# Editing a nanobody against a Xanthomonadales hydrolase

One arginine on the target, ADP-ribosyl-(dinitrogen reductase) hydrolase from Xanthomonadales, is surrounded by the starting nanobody, which pairs with its charge, leans on its side chain and hydrogen-bonds to its backbone. All structures and binding effects described here are computed, not measured.

Target sequence: MIIPEPILAKIGTASHGNVSRREVEECFFNNAGRYATDTRPEHRSHGGSPTYWFVAETNHRRLLKIMFVRDGQDIHLKSAYPAAVHVAELFNRKTK

Starting nanobody: QVQLQESGGGLVQAGGSLRLSCAASGNIFNIYETGWYRQAPGKERELVASIRVLGITKYADSVKGRFTISRDNAKNTVYLQMNSLKPEDTAVYYCAAEKNVDPQIPRSKTPVFDYWGQGTQVTVSS

In silico complex, binder last:
Amino acid sequence: MIIPEPILAKIGTASHGNVSRREVEECFFNNAGRYATDTRPEHRSHGGSPTYWFVAETNHRRLLKIMFVRDGQDIHLKSAYPAAVHVAELFNRKTK
Amino acid sequence: QVQLQESGGGLVQAGGSLRLSCAASGNIFNIYETGWYRQAPGKERELVASIRVLGITKYADSVKGRFTISRDNAKNTVYLQMNSLKPEDTAVYYCAAEKNVDPQIPRSKTPVFDYWGQGTQVTVSS
């Protein structure tokens, strides 16, 4: 997993919920490989790749929404921020 | 602001089954974790099982493989299916809930249950 420096700086701000690299890593580890696809054209990354997303917990039961894209075998983080309970419920409905 | 109502307790023979229900009402929008505790006479209250909004469950070692916690979001109800009941399972069973009031604040590794039901008696005869 690759976290670009500008992304890391952005998610670590108070306005984005003070999300650390460690918390993102915990969420990827704690997420049992389930993720949803955002297929809307206005939400596609540069180059037309879909954005994938999931909701998972950190090791301190903090709910985060994680958004990423794939580039070959690599995962590139696009965003991470705290998730409300209803966002976690939506994720569960989309990924069964 | 959250009301929890347990039901489904009663008397059952050893080896039998019982399903407890915990219906939540009131301001239930942000309930993050719901759990079942039990307290037998002369013993401290202990966690039996819990379930979080993402479906993550925890069980006490003494009930693993026998009890199953589940949630029905449409009914705002959490269930405890208790199978292969033993006399040692005799206790008052309490439902408890924790809300996620501020998703930006880091949470603890363990839940802090702020809302409790009145309890339902489970008696397992041998």

Numbering runs sequentially along each chain, without an antibody scheme. The arginine is target Arg61, salt-bridged by the binder's Glu33 in CDR1 and Glu98 in CDR3. Nearby, CDR2 covers target strand and helix residues. Each design edits the incumbent, the best nanobody so far, and edits carry forward only when they improve on it.

1. In CDR2, Arg52 salt-bridges target Glu57 and touches Arg61, while Leu54 rests against target Val55, Ala56, Leu63 and Ala88. Is binding better after Arg52 to Leu and Leu54 to Ile, or not? It is predicted to be far worse. The model cannot place this nanobody reliably, so neither edit can be singled out.

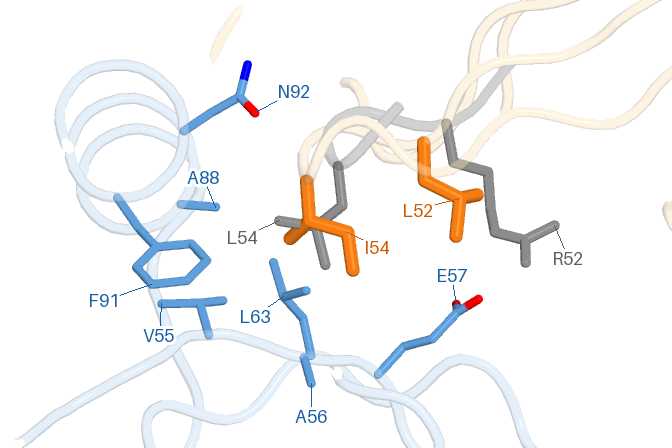
Arg52 to Leu and Leu54 to Ile near target Glu57 and Leu63, with old side chains gray, new ones orange and target residues blue. Throughout, dashed lines are the polar contacts of just the one model drawn; the text counts only contacts that most of the models share.

2. Gln104 in CDR3 touches target Gly17 and Pro82 and makes a backbone hydrogen bond to Arg62. What does Gln104 to Trp mean for target engagement? Stronger engagement is predicted, making this the incumbent. Tryptophan covers target His16, Gly17 and Pro82, and binder Tyr32 gains target Val85. The unusually broad double ring may bury more surface.

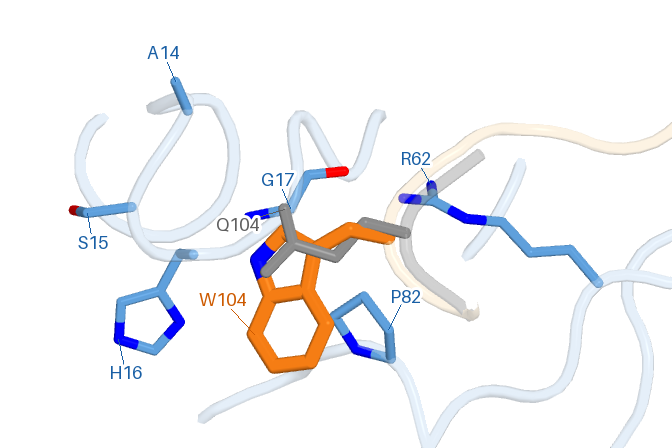
Gln104 to Trp beside target His16, Gly17 and Pro82.

3. Does Trp104 to Lys, replacing that ring over target His16, Gly17 and Pro82, make a weaker binder? Yes, weaker in the prediction. Lysine touches Pro82 and makes the backbone bond to target Arg62, but its slender chain probably buries less surface.

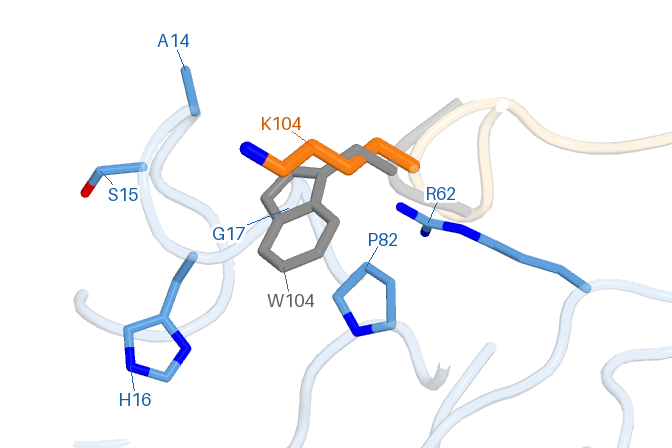
Trp104 to Lys beside target His16, Arg62 and Pro82.

4. Leu54 sits among target Val55, Ala56, Leu63 and Ala88. Which way does affinity move with Leu54 to Ser? Predicted affinity moves sharply downward. No dependable binding arrangement emerges, but small, polar serine would plausibly leave this hydrophobic pocket unfilled.

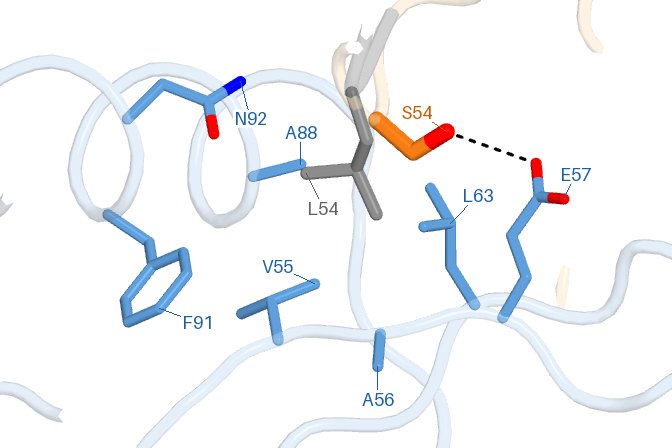
Leu54 to Ser among target Val55, Ala56, Leu63 and Ala88.

5. Ile31 in CDR1 grazes target Val85, while Leu54 occupies its pocket. How do Ile31 to Thr and Leu54 to Tyr change binding? They severely erode modelled binding. Threonine finds no lasting contact. Tyrosine gains a backbone hydrogen bond to target Asn92 but loses Val55 and Ala56, and binder Tyr32 lets go of target Arg61. The ring may be too bulky, although the edits' effects cannot be separated.

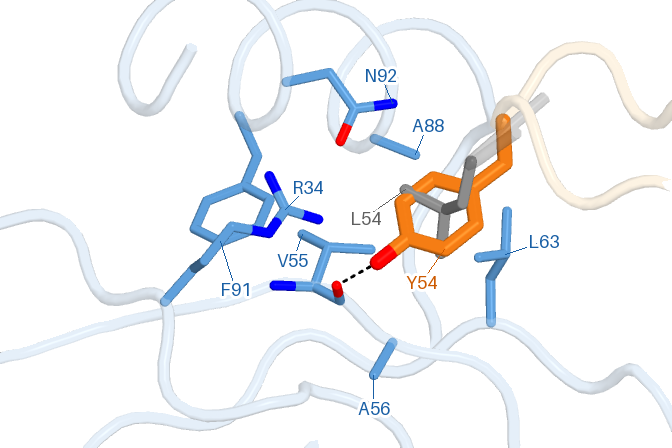
Leu54 to Tyr near target Leu63, Ala88 and Asn92.

6. Trp104 lies across target His16, Gly17 and Pro82. Does Trp104 to Asn help or hurt? It hurts predicted binding. Only a backbone bond to target Arg62 holds this position, suggesting that asparagine is too small to replace tryptophan's broad face.

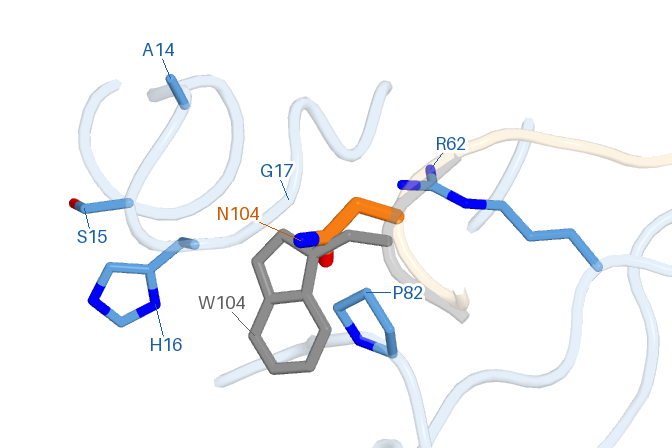
Trp104 to Asn beside target Gly17, Arg62 and Pro82.

7. Tyr32 in CDR1 hydrogen-bonds to target Glu57 and the Arg61 backbone, and touches Arg61, Leu63 and Val85. Is binding better after Tyr32 to Phe plus Leu54 to Ile in the pocket? No, it is computed to be far worse. Phenylalanine keeps target Arg61 and Leu63 without the hydrogen bonds. Isoleucine touches only target Val55 and Glu57, perhaps because branching near the backbone limits its reach.

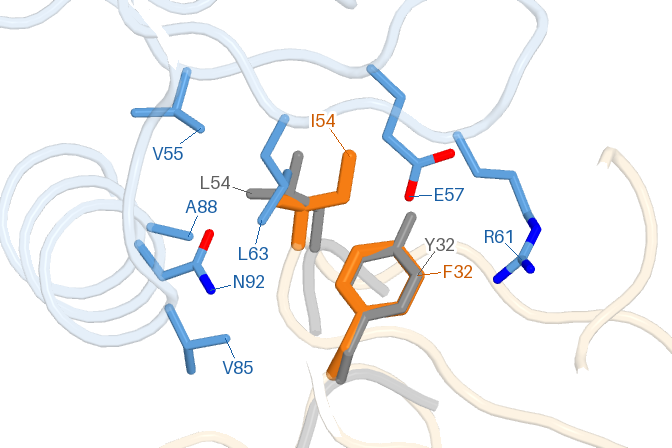
Tyr32 to Phe and Leu54 to Ile near target Val55, Glu57, Arg61 and Leu63.

8. Ile56 in CDR2 leans on target Glu57, and Asn100 in CDR3 skims target Leu63, Ala83 and Val85. What follows from Ile56 to Lys with Asn100 to Trp? Weaker engagement is expected. Tryptophan settles against Val85, but lysine finds no stable partner, and binder Tyr32 and Lys109 lose hydrogen bonds to target Arg61. Either edit could be disturbing that network.

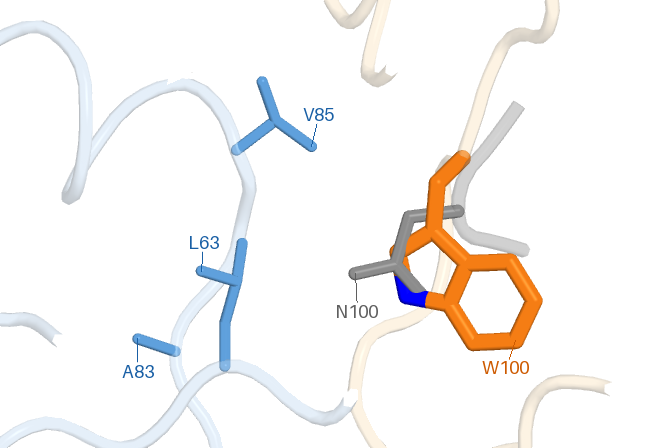
Asn100 to Trp near target Leu63, Ala83 and Val85.

9. Tyr32 spans target Glu57, Arg61, Leu63 and Val85. Does Tyr32 to Leu weaken the binder? Yes, according to the prediction. Leucine retains only Leu63, suggesting that hydrophobicity alone cannot replace a flat ring against the arginine.

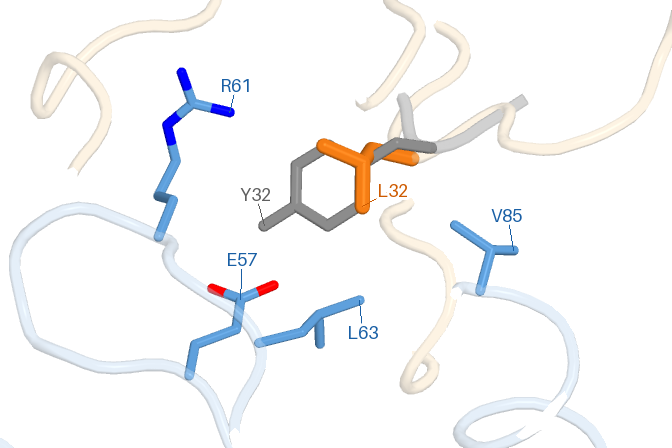
Tyr32 to Leu beside target Glu57, Arg61, Leu63 and Val85.

10. Where does affinity go with Leu54 to Val, in the pocket of target Val55, Ala56, Leu63 and Ala88? Steeply downward in the model. Valine loses all those partners and touches target Glu57 instead. Though hydrophobic, it is probably too short, and a new salt bridge from binder Arg71 to target Glu89 does not compensate.

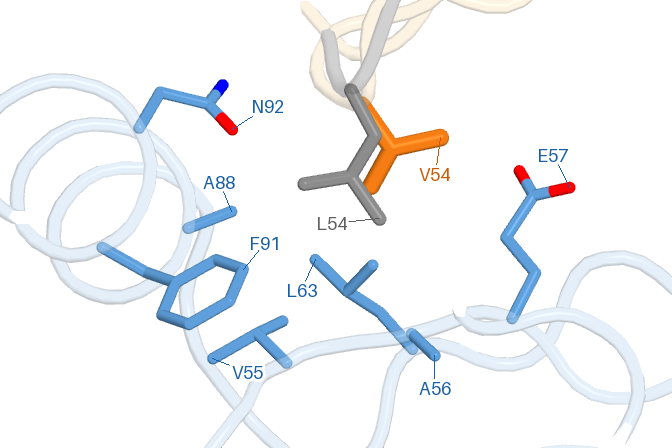
Leu54 to Val among target Val55, Glu57, Leu63 and Ala88.

11. Tyr32 hydrogen-bonds to target Glu57 and the Arg61 backbone. Does Tyr32 to Phe, on its own, help or hurt? It helps predicted binding, and Phe32 joins Trp104 in the incumbent. The ring rests against target Glu57, Arg61 and Leu63. Perhaps the hydroxyl's bonds do not repay the cost of shedding water. This also points to Ile54 as the problem in design 7.

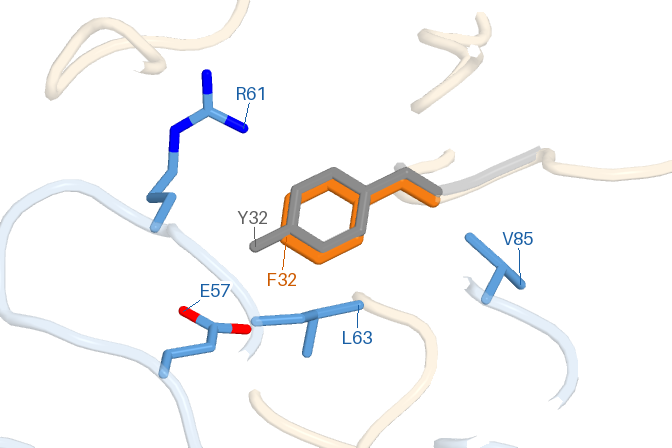
Tyr32 to Phe beside target Glu57, Arg61 and Leu63.

12. Trp104 covers target His16, Gly17 and Pro82, while Arg107 in CDR3 touches target Arg61 and bonds to its backbone, bringing positive charges together. Is binding better after Trp104 to Tyr and Arg107 to Pro? Better, the prediction says, and both enter the incumbent. Tyrosine covers the same patch, and proline meets target Arg61 and Arg62. Binder Ser108 gains a hydrogen bond to target Arg61, as does binder Asn73 to target Glu89. Reduced repulsion and a stiffer loop may contribute, but neither edit is tested alone.

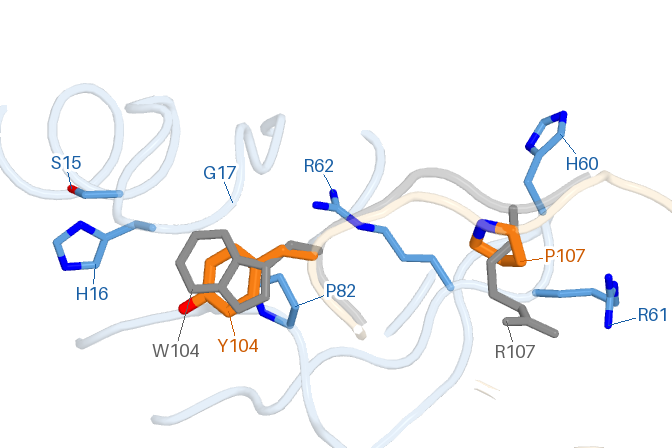
Trp104 to Tyr and Arg107 to Pro near target His16, Arg61, Arg62 and Pro82.

13. Ile31 only brushes target Val85. What does Ile31 to Met do to engagement? It is predicted to weaken it. Methionine brushes Val85 too, so local contacts do not explain the result. The effect may be indirect, since binder Ser108 and Lys109 lose hydrogen bonds to target Arg61.

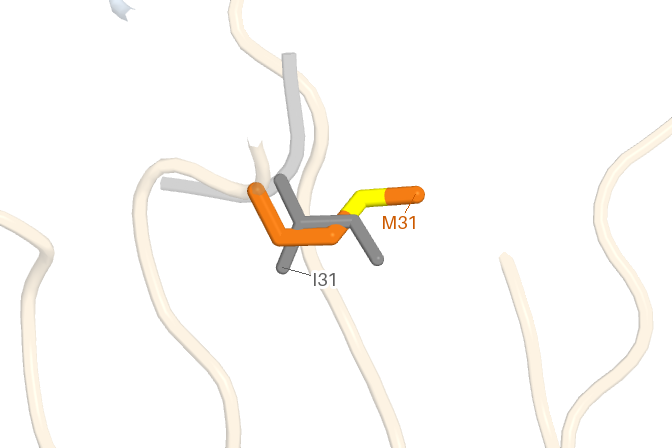
Ile31 to Met, with no target residue near enough to draw.

14. Tyr104 lies on target His16, Gly17 and Pro82. Does Tyr104 to Gln make a weaker binder? No, predicted binding is about the same, and tyrosine stays. Glutamine makes only glancing contacts, so with Pro107 present, tyrosine's packing apparently adds little.

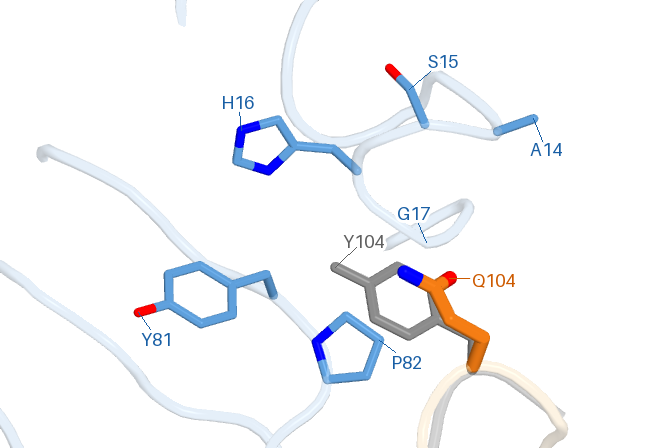
Tyr104 to Gln beside target Ala14, Ser15, Gly17 and Pro82.

15. Leu54 fills its pocket, and Ser108 in CDR3 bonds to target Arg61 through both backbone and side chain. Which way does affinity move with Leu54 to Phe and Ser108 to Glu? Computed affinity falls a long way. Phenylalanine keeps leucine's partners and adds target Glu57 and Asn92, while glutamate keeps only the backbone bond. Binder Ile56 and Asn73 lose their contacts. Crowding in the pocket, the missing serine bond or both could be responsible.

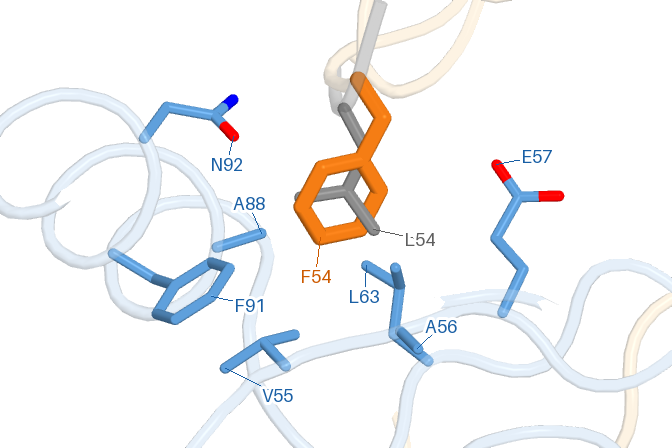
Leu54 to Phe among target Val55, Glu57, Leu63 and Asn92.

16. Phe32 presses against target Glu57, Arg61 and Leu63. How does Phe32 to Lys change binding? It erodes predicted binding. Lysine keeps Leu63 and bonds to the Arg61 backbone, but trading a ring for a positive charge beside that arginine is probably costly. Binder Arg71 and Asn73 also release target Glu89.

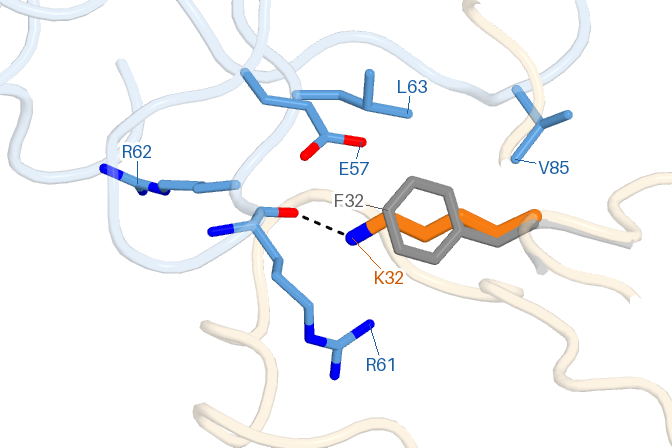
Phe32 to Lys beside target Glu57, Arg61 and Leu63.

17. Does Tyr104 to Leu, replacing the ring on target His16, Gly17 and Pro82, help or hurt? Neither, by prediction, so the incumbent stands. Leucine touches only Pro82, again suggesting that tyrosine's other contacts are dispensable.

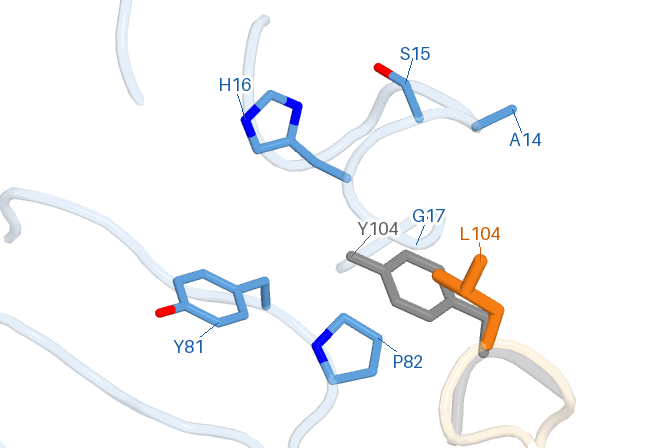
Tyr104 to Leu beside target His16, Gly17 and Pro82.

The best overall is design 12, which carries Tyr32 to Phe, Gln104 to Tyr and Arg107 to Pro. It is predicted to bind far better than the starting nanobody, and its interface is modelled with confidence.

Final nanobody: QVQLQESGGGLVQAGGSLRLSCAASGNIFNIFETGWYRQAPGKERELVASIRVLGITKYADSVKGRFTISRDNAKNTVYLQMNSLKPEDTAVYYCAAEKNVDPYIPPSKTPVFDYWGQGTQVTVSS

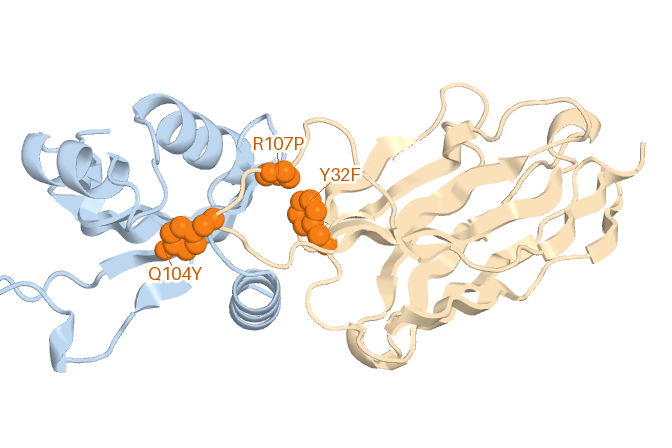
The final complex, with the target pale blue, the binder pale orange and side chains that differ from the start as orange spheres.

What does this target want? The predictions favor surrounding target Arg61 with negative charge from binder Glu33 and Glu98, hydrogen bonds from Ser108, Lys109 and Thr110, and an aromatic ring at position 32, preferably phenylalanine. Extra positive charge nearby looks best avoided: lysine at binder position 32 fares worse, and the best design replaces Arg107 with proline.

In the pocket of target Val55, Ala56, Leu63 and Ala88, the predictions strongly favor leucine at binder position 54. Every design with a smaller, differently branched or aromatic replacement fares far worse, although the aromatics come with other edits. Around it, the best design keeps binder Arg52 and Ile56 on target Glu57, and binder Val53 against the target helix, where framework Arg71 and Asn73 meet target Glu89.

Binder position 104 is more forgiving. Tryptophan beats glutamine, lysine and asparagine while Arg107 is present, yet tyrosine, glutamine and leucine are about equal in the final setting. The predictions also favor keeping binder Ile31, light as its contact with the target is.